Q: What is the target, and where does the binder sit on it?

A: The target is a bacterial protein with a PadR-type transcription regulator domain. The site combines helices and loops from the first half of its chain with the helix and tail at its C-terminus, offering aromatic and aliphatic surface bordered by arginines and other polar groups. Every structure and binding effect discussed here is computed rather than measured.

Q: The target sequence is: MATAVPALSYTGLFVLQALERGHRFGFDIMDVTGLPSGTIYPALRRLEALALVRSDWEPNHRAREEGRPRRRYYELTPAGRRRLGEAEVRYRALGRLFARRSSS

The starting design, a 90-residue minibinder, is: SEEMLESMFREVLKRRGVPRAAIVMAMFRNFLEFYGSVFKNMSPSQIEAFLDRYVELAEKELEKNEEEEEEEEKKLKKKKKKKKKKKKDD

Computed backbone of the complex, before any changes:
Amino acid sequence: MATAVPALSYTGLFVLQALERGHRFGFDIMDVTGLPSGTIYPALRRLEALALVRSDWEPNHRAREEGRPRRRYYELTPAGRRRLGEAEVRYRALGRLFARRSSS
Amino acid sequence: SEEMLESMFREVLKRRGVPRAAIVMAMFRNFLEFYGSVFKNMSPSQIEAFLDRYVELAEKELEKNEEEEEEEEKKLKKKKKKKKKKKKDD
């Protein structure tokens, strides 16, 4: 399966991780990842095209209650959650290798 | 402390002139989350050596990851063209 050795970018990984951790808005994702808008929004668009992420506008009543304009929020799809799990296994194993090689 | 380690890492990135420093820093933060204890008994010079080696390994991994992503995109484009051609011929 091509997705079993997937070419999920590190940017894609970090975006999916931010979403799993409860961050829903582009600005928050930028803040927690430390990556700029020119990196984050193309990644979100790509992940949405792959059906790993979905987006929508927040409900009007929510924005009105908080006295602000509506914001576009992002969520992991079930496929996105599975893909993140696969990627994390790979990257956790790689981190172990880095720890060993950098310690010698 | 993590703040100290991140500050030291930022200096390594700057000194080496790492082109994609933001992504490599994000990789390092991810590493610290799971393996930060590796630094517990290291001297400052040992930490510095570790960080230098880490940057080298991380840059190679990032390059490999991007090549893999490009190859997957090419495969998907070829699949789409093949599927469209099959439908057209039918």
């Amino acid at each position: 399966m091509a997705t079993a050795v997937p070419a999920l970018s590190y940017t894609g990984l970090f975006v999916l991780q931010a979403l799993e951790r409860g961050h829903r808005f582009g600005f928050d994702i930028m803040d927690v990842t430390g990556l700029p808008s020119g990196t984050i929004y193309p990644a979100l668009r790509r992940l949405e095209a792959l059906a790993l992420v979905r987006s929508d506008w927040e409900p009007n009543h929510r924005a009105r209650e908080e006295g602000r304009p509506r914001r576009r929020y992002y969520e992991l799809t079930p496929a996105g959650r599975r893909r993140l799990g696969e990627a994390e296994v790979r990257y956790r194993a790689l981190g172990r290798l880095f720890a060993r090689r950098s310690s010698s | 402390s993590e703040e100290m380690l991140e500050s030291m890492f930022r200096e390594v990135l700057k000194r080496r002139g790492v082109p994609r420093a933001a992504i490599v820093m994000a990789m390092f933060r991810n590493f610290l989350e799971f393996y930060g204890s590796v630094f517990k008994n290291m001297s400052p010079s040992q930490i510095e050596a570790f960080l230098d080696r880490y940057v080298e390994l991380a840059e190679k991994e990032l390059e490999k990851n991007e090549e893999e992503e490009e190859e997957e995109e090419k495969k998907l484009k070829k699949k789409k063209k093949k599927k469209k051609k099959k439908k057209k011929d039918d």

How do they meet?

A: The binder's second helix runs past target Leu35, Phe14 and Gly95. Its third helix reaches from target Ser102 and Phe98 to Tyr10 and Arg46. Each variant mutates the working design, meaning the best binder so far.

Q: What happens with phenylalanine 31 to valine, together with valine 38 to aspartate?

A: Predicted affinity decreases sharply. In the binder's second helix, Phe31 rests against target Gly95 and Ala99, small residues that leave room for a ring. Val31 only grazes Gly95. Binder Asp38 forms hydrogen bonds with target Ser102, where the valine hardly reached Ser103, but binder Phe50 and Arg53 lose their packing against Ser102. The missing ring is a plausible cause, though this variant cannot separate the mutations. Neither is kept.

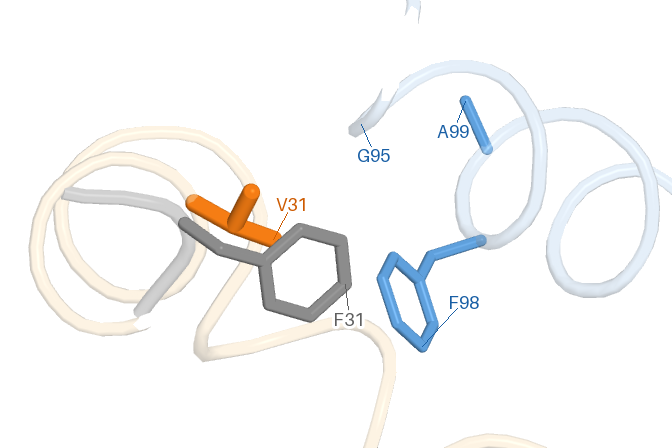
Phenylalanine 31 to valine, with the old side chain gray, the new one orange, and target Gly95, Phe98 and Ala99 blue. In every panel, a dashed line is a polar contact in that particular model; the text goes by what most predictions agree on, which may be fewer bonds.

Q: What about lysine 87 to leucine?

A: This is predicted to be neutral. Position 87 lies far along the binder's third helix, where neither side chain makes lasting contact with the target, so the added hydrophobic surface presumably has nothing to cover. The lysine stays.

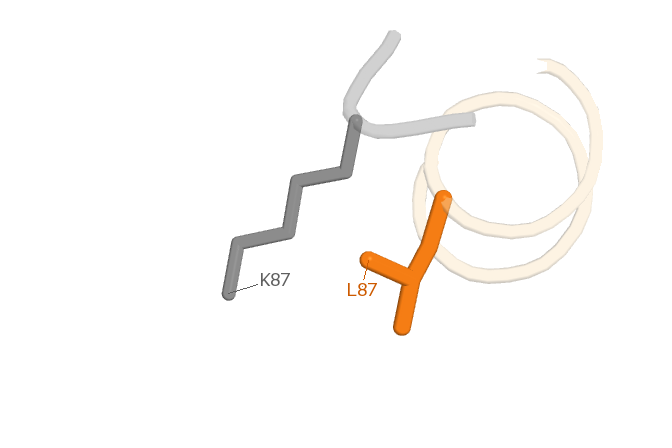
Lysine 87 to leucine, with the old binder laid onto the new pose and no target residue near enough to draw.

Q: And phenylalanine 31 to isoleucine with arginine 53 to glutamate?

A: The pair is predicted to be deleterious and is set aside. Binder Ile31 merely brushes target Tyr91 and Gly95. In the third helix, position 53 trades packing against target Ser102 for Phe98, while binder Glu61 loses target Phe98 and binder Leu62 loses target Tyr10. A branched aliphatic side chain seems a poor substitute for the broad ring, but the charge reversal may also affect the result.

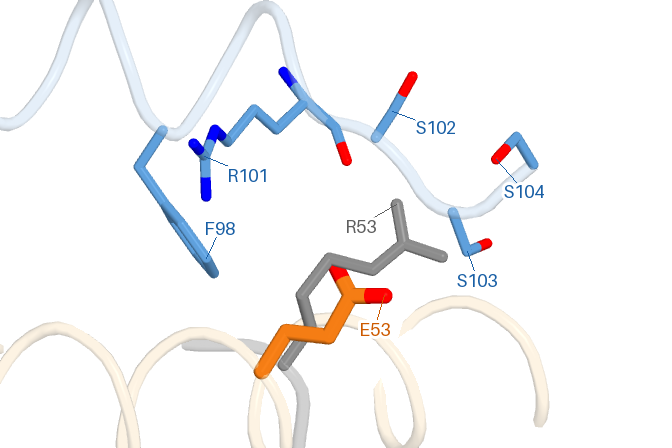
Arginine 53 to glutamate, with target Phe98, Arg101, Ser102, Ser103 and Ser104.

Q: How does alanine 58 to leucine fare alongside glutamate 61 to glutamine?

A: Predicted affinity decreases, so both are dropped. Binder Glu61, in the third helix, makes a salt bridge with target Arg90, hydrogen-bonds to Tyr10, and lies against Tyr10, Leu94 and Phe98. The uncharged glutamine retains only the packing with Tyr10. Binder position 58 scarcely reaches target Phe98 with either side chain. The losses at 61 offer the readier explanation, although that mutation is not isolated.

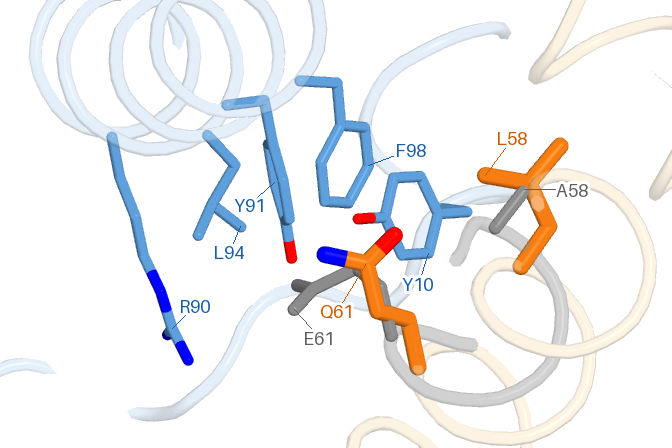
Glutamate 61 to glutamine and alanine 58 to leucine, with target Tyr10, Arg90, Tyr91, Leu94 and Phe98.

Q: What does asparagine 65 to tyrosine do?

A: It is predicted to be strongly deleterious and is not kept. Binder Asn65, in the third helix, nestles against target Ser9 and Tyr10, hydrogen-bonding to the backbone of Leu8 and Tyr10 and also to Tyr91. A compact amide suits exposed backbone because it both donates and accepts hydrogen bonds. Tyrosine probably cannot reproduce that geometry, but the variant cannot be placed reliably, so its contacts are unknown.

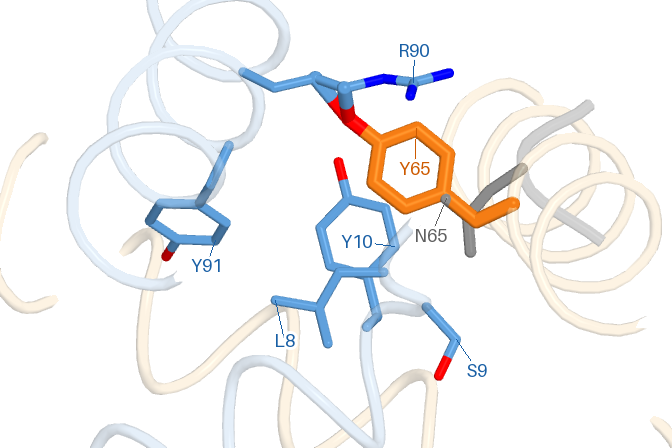
Asparagine 65 to tyrosine, with target Leu8, Ser9, Tyr10, Arg90 and Tyr91.

Q: What about isoleucine 23 to valine?

A: Predicted affinity increases, and this variant becomes the working design. In the binder's second helix, Ile23 touches target Leu35, while Val23 touches both Leu35 and Thr11. Elsewhere, binder Tyr54 gains a backbone hydrogen bond with target Ser102, although the salt bridges from binder Glu33 and Glu68 to target Arg21 and Arg90, respectively, disappear. The shorter side chain may let the helix settle more comfortably while staying hydrophobic.

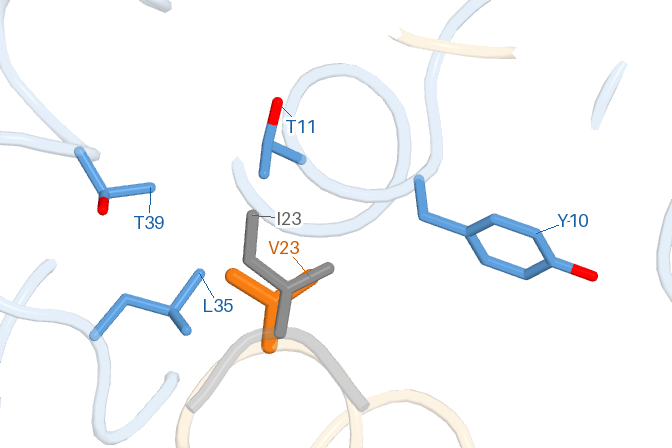
Isoleucine 23 to valine, with target Tyr10, Thr11, Leu35 and Thr39.

Q: On that background, what does tyrosine 35 to isoleucine do?

A: A large decrease in predicted affinity follows, so the tyrosine stays. Binder Tyr35 extends from the second helix across target Arg92, Gly95 and Arg96 and hydrogen-bonds to the Arg92 backbone. Isoleucine has neither the flat ring nor the hydroxyl, and either loss could matter. There is no dependable model of how this variant sits.

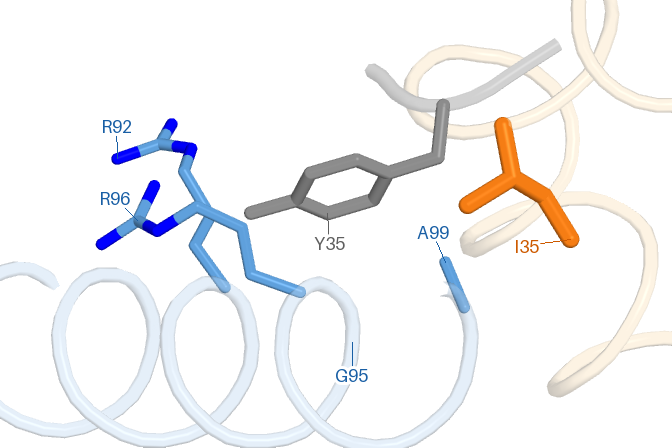
Tyrosine 35 to isoleucine, with target Arg92, Gly95, Arg96 and Ala99.

Q: And phenylalanine 31 to valine by itself?

A: It is predicted to be highly deleterious. In the working design, binder Phe31 covers target Gly95, Phe98 and Ala99, whereas valine holds no consistent contact. Binder Asn30 and Glu33 regain polar links to target Gln17 and Arg21, but the contacts that arrived with Val23 are lost. This variant isolates position 31, suggesting that the ring's reach matters in its own right. Phe31 remains.

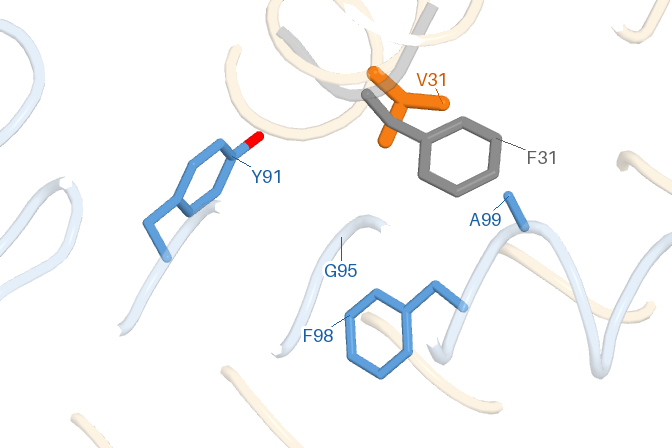
Phenylalanine 31 to valine, with target Tyr91, Gly95, Phe98 and Ala99.

Q: What about phenylalanine 31 to tyrosine with arginine 53 to lysine?

A: Predicted affinity decreases greatly, and neither is adopted. Binder Tyr31 keeps target Gly95 and Phe98 and adds a backbone hydrogen bond with Tyr91, but leaves Ala99. Binder Lys53 gives up the arginine's packing against target Ser102 and Ser104 and sits near the similarly positive Arg101. Binder Val23 and Phe50 lose packing too. Charge repulsion, a shift to accommodate the hydroxyl, or both could be responsible.

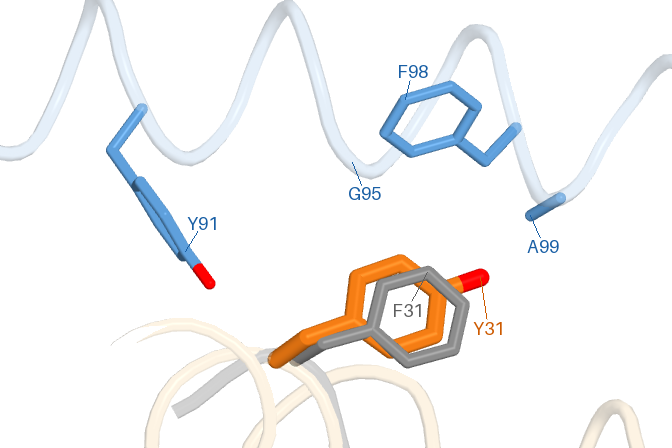
Phenylalanine 31 to tyrosine, with target Tyr91, Gly95, Phe98 and Ala99.

Q: How about alanine 22 to proline with asparagine 30 to glutamine?

A: Together they are predicted to be beneficial, and both join Val23 in the working design. Binder Ala22 only skims the target loop from Gly34 to Pro36, while Pro22 sits against Pro36. Further along the second helix, binder Asn30 rests on target Phe14, whereas Gln30 hydrogen-bonds to target Gln17. Proline's ring may supply useful nonpolar surface, and the longer amide may reach its partner more easily, but neither can be credited alone.

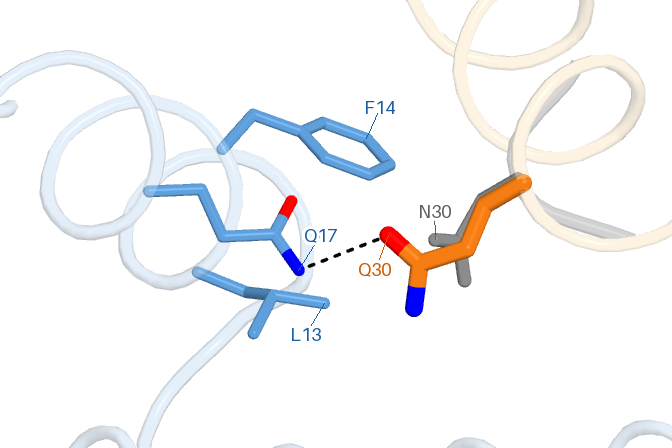
Asparagine 30 to glutamine, with target Leu13, Phe14 and Gln17.

Q: What happens with phenylalanine 50 to serine?

A: Predicted affinity decreases steeply. From the third helix, binder Phe50 covers target Ala99, Ser102 and Ser103, while serine makes only glancing contact with Phe98 and Ser102. Binder Tyr35 and Val38 pick up target Ala99, but binder Pro22 and Arg53 lose their packing. A small polar group apparently cannot fill the ring's space, and Phe50 is retained.

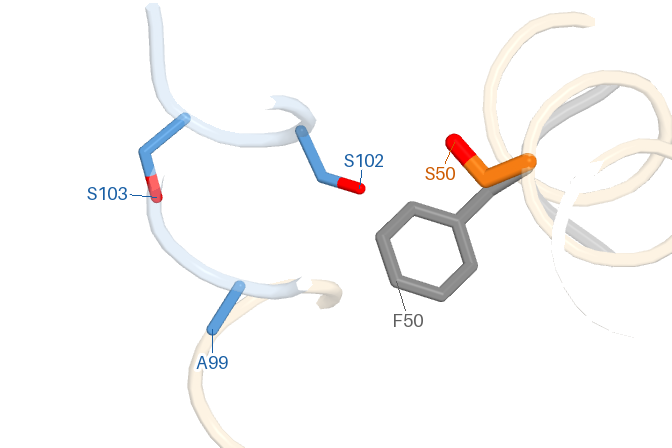
Phenylalanine 50 to serine, with target Ala99, Ser102 and Ser103.

Q: And arginine 53 to asparagine?

A: That mutation is predicted to be deleterious, so the arginine stays. Binder Asn53 still touches target Ser102 and adds a hydrogen bond to its backbone, but no longer reaches Ser104. Arginine's length along the target's tail may be worth more than the added bond.

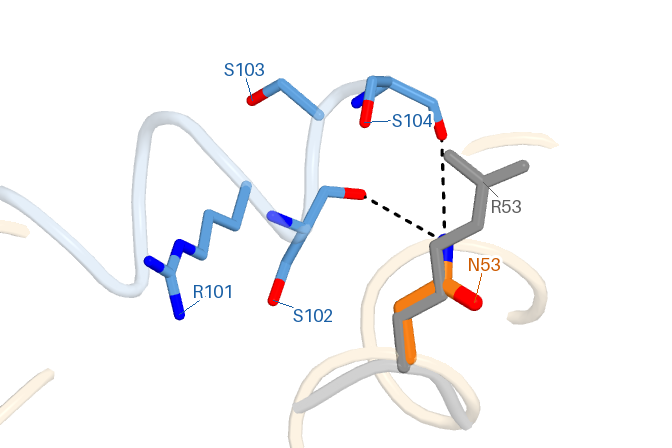
Arginine 53 to asparagine, with target Arg101, Ser102, Ser103 and Ser104.

Q: What does tyrosine 54 to asparagine do?

A: It brings a large decrease in predicted affinity and is discarded. Binder Tyr54, in the third helix, leans on target Phe98 and makes a backbone hydrogen bond with Ser102. Asparagine is probably too short and polar to do both jobs, though the variant's placement is too uncertain to show this.

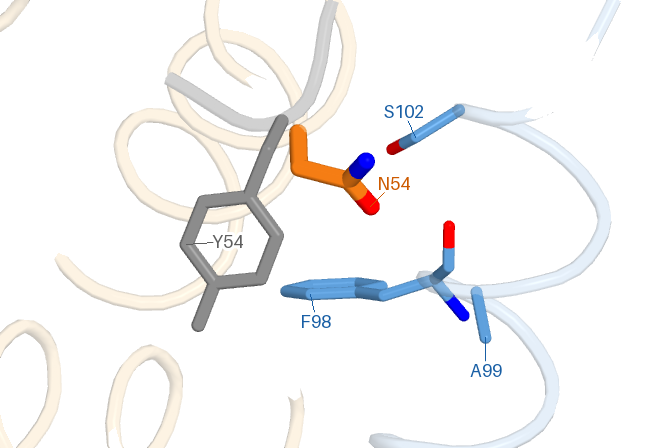
Tyrosine 54 to asparagine, laid onto the earlier design's pose, with target Phe98, Ala99 and Ser102.

Q: What about alanine 26 to aspartate?

A: This is predicted to be severely deleterious, and alanine is kept. The methyl group of binder Ala26, in the second helix, meets target Phe14. Aspartate would put a larger, charged group against that nonpolar ring, probably at a cost in crowding and lost hydration. No trustworthy arrangement of the complex emerges to confirm that explanation.

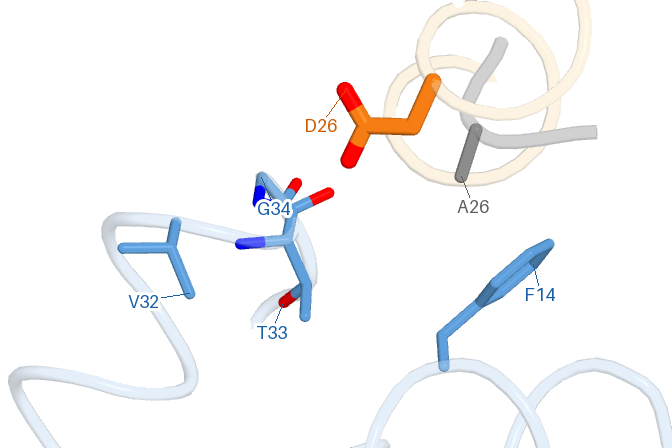
Alanine 26 to aspartate, laid onto the earlier design's pose, with target Phe14, Val32, Thr33 and Gly34.

Q: How does asparagine 65 to leucine fare?

A: Predicted affinity decreases by a wide margin. Binder Leu65 lies against target Tyr10 and Tyr91 but cannot make the asparagine's hydrogen bonds to Tyr91 and the Tyr10 backbone. Binder Val23, Arg53 and Tyr54 also lose contacts. With both leucine and tyrosine faring poorly, the position appears to need compact size and hydrogen bonding together. Asn65 stays.

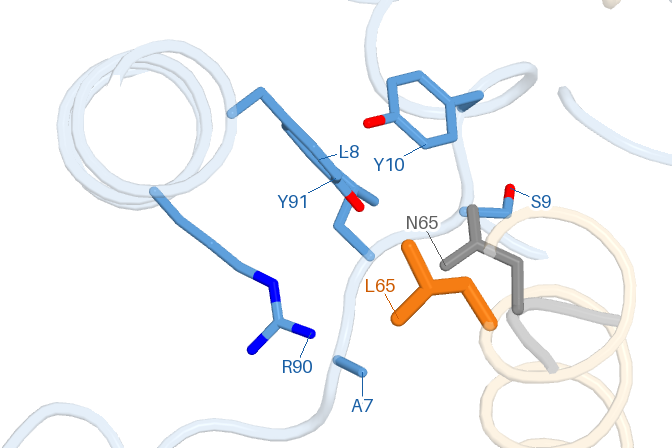
Asparagine 65 to leucine, with target residues including Leu8, Ser9, Tyr10 and Tyr91.

Q: And lysine 79 to arginine?

A: Predicted affinity is essentially unchanged, and the mutation is not carried forward. Neither side chain engages the target steadily from this part of the third helix, and the charge is conserved. Binder Arg53 loses its contact with target Ser104 here too, so that loss alone may not explain the result for Asn53.

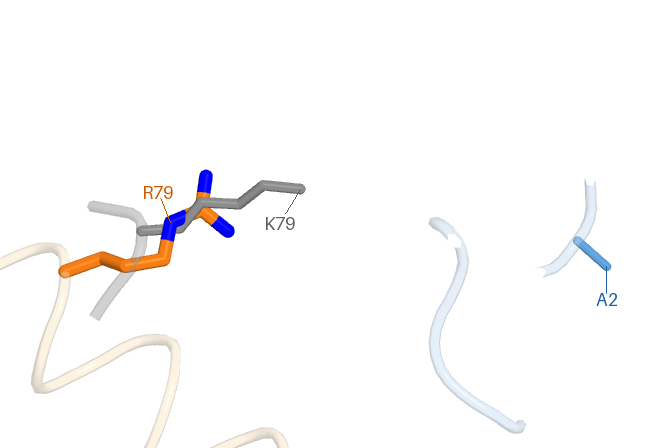
Lysine 79 to arginine, with target Ala2.

Q: Which design is best overall?

A: It carries isoleucine 23 to valine, alanine 22 to proline and asparagine 30 to glutamine. Its predicted affinity is far higher than that of the starting design, and its interface is modelled with confidence.

Its sequence is: SEEMLESMFREVLKRRGVPRAPVVMAMFRQFLEFYGSVFKNMSPSQIEAFLDRYVELAEKELEKNEEEEEEEEKKLKKKKKKKKKKKKDD

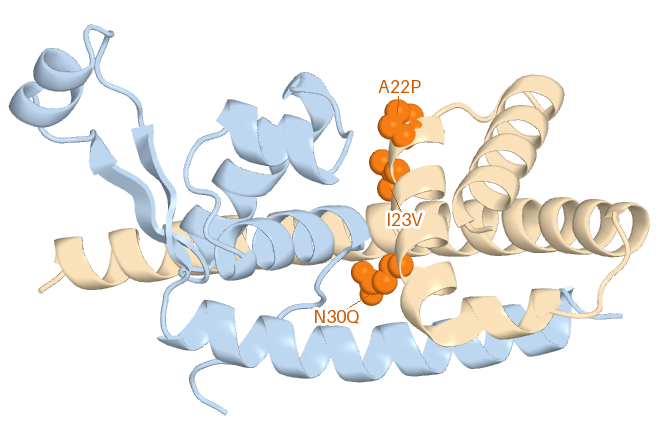
The whole final complex, with the target pale blue, the binder pale orange, and side chains that differ from the start as orange spheres.

Q: What does this target want from a binder?

A: The predictions favor aromatic side chains at binder positions 31, 35, 50 and 54, spread over the target's C-terminal helix and tail, with Tyr35 and Tyr54 also hydrogen-bonding. They favor small nonpolar residues at binder 23 and 26, facing target Leu35 and Phe14, and a compact amide at binder 65 beside the backbone of target Tyr10. Binder Pro22 and Gln30 are favored as a pair, and arginine is preferred to asparagine at 53. Binder Glu61 looks worth keeping, though that evidence comes from a double mutation.

The predictions argue against shrinking the aromatics, putting aspartate at 26, or replacing the amide at 65 with a hydrophobic or bulky group. An added hydrogen bond does not reliably make up for lost packing, and the mutations at 79 and 87, away from the interface, offer no predicted gain.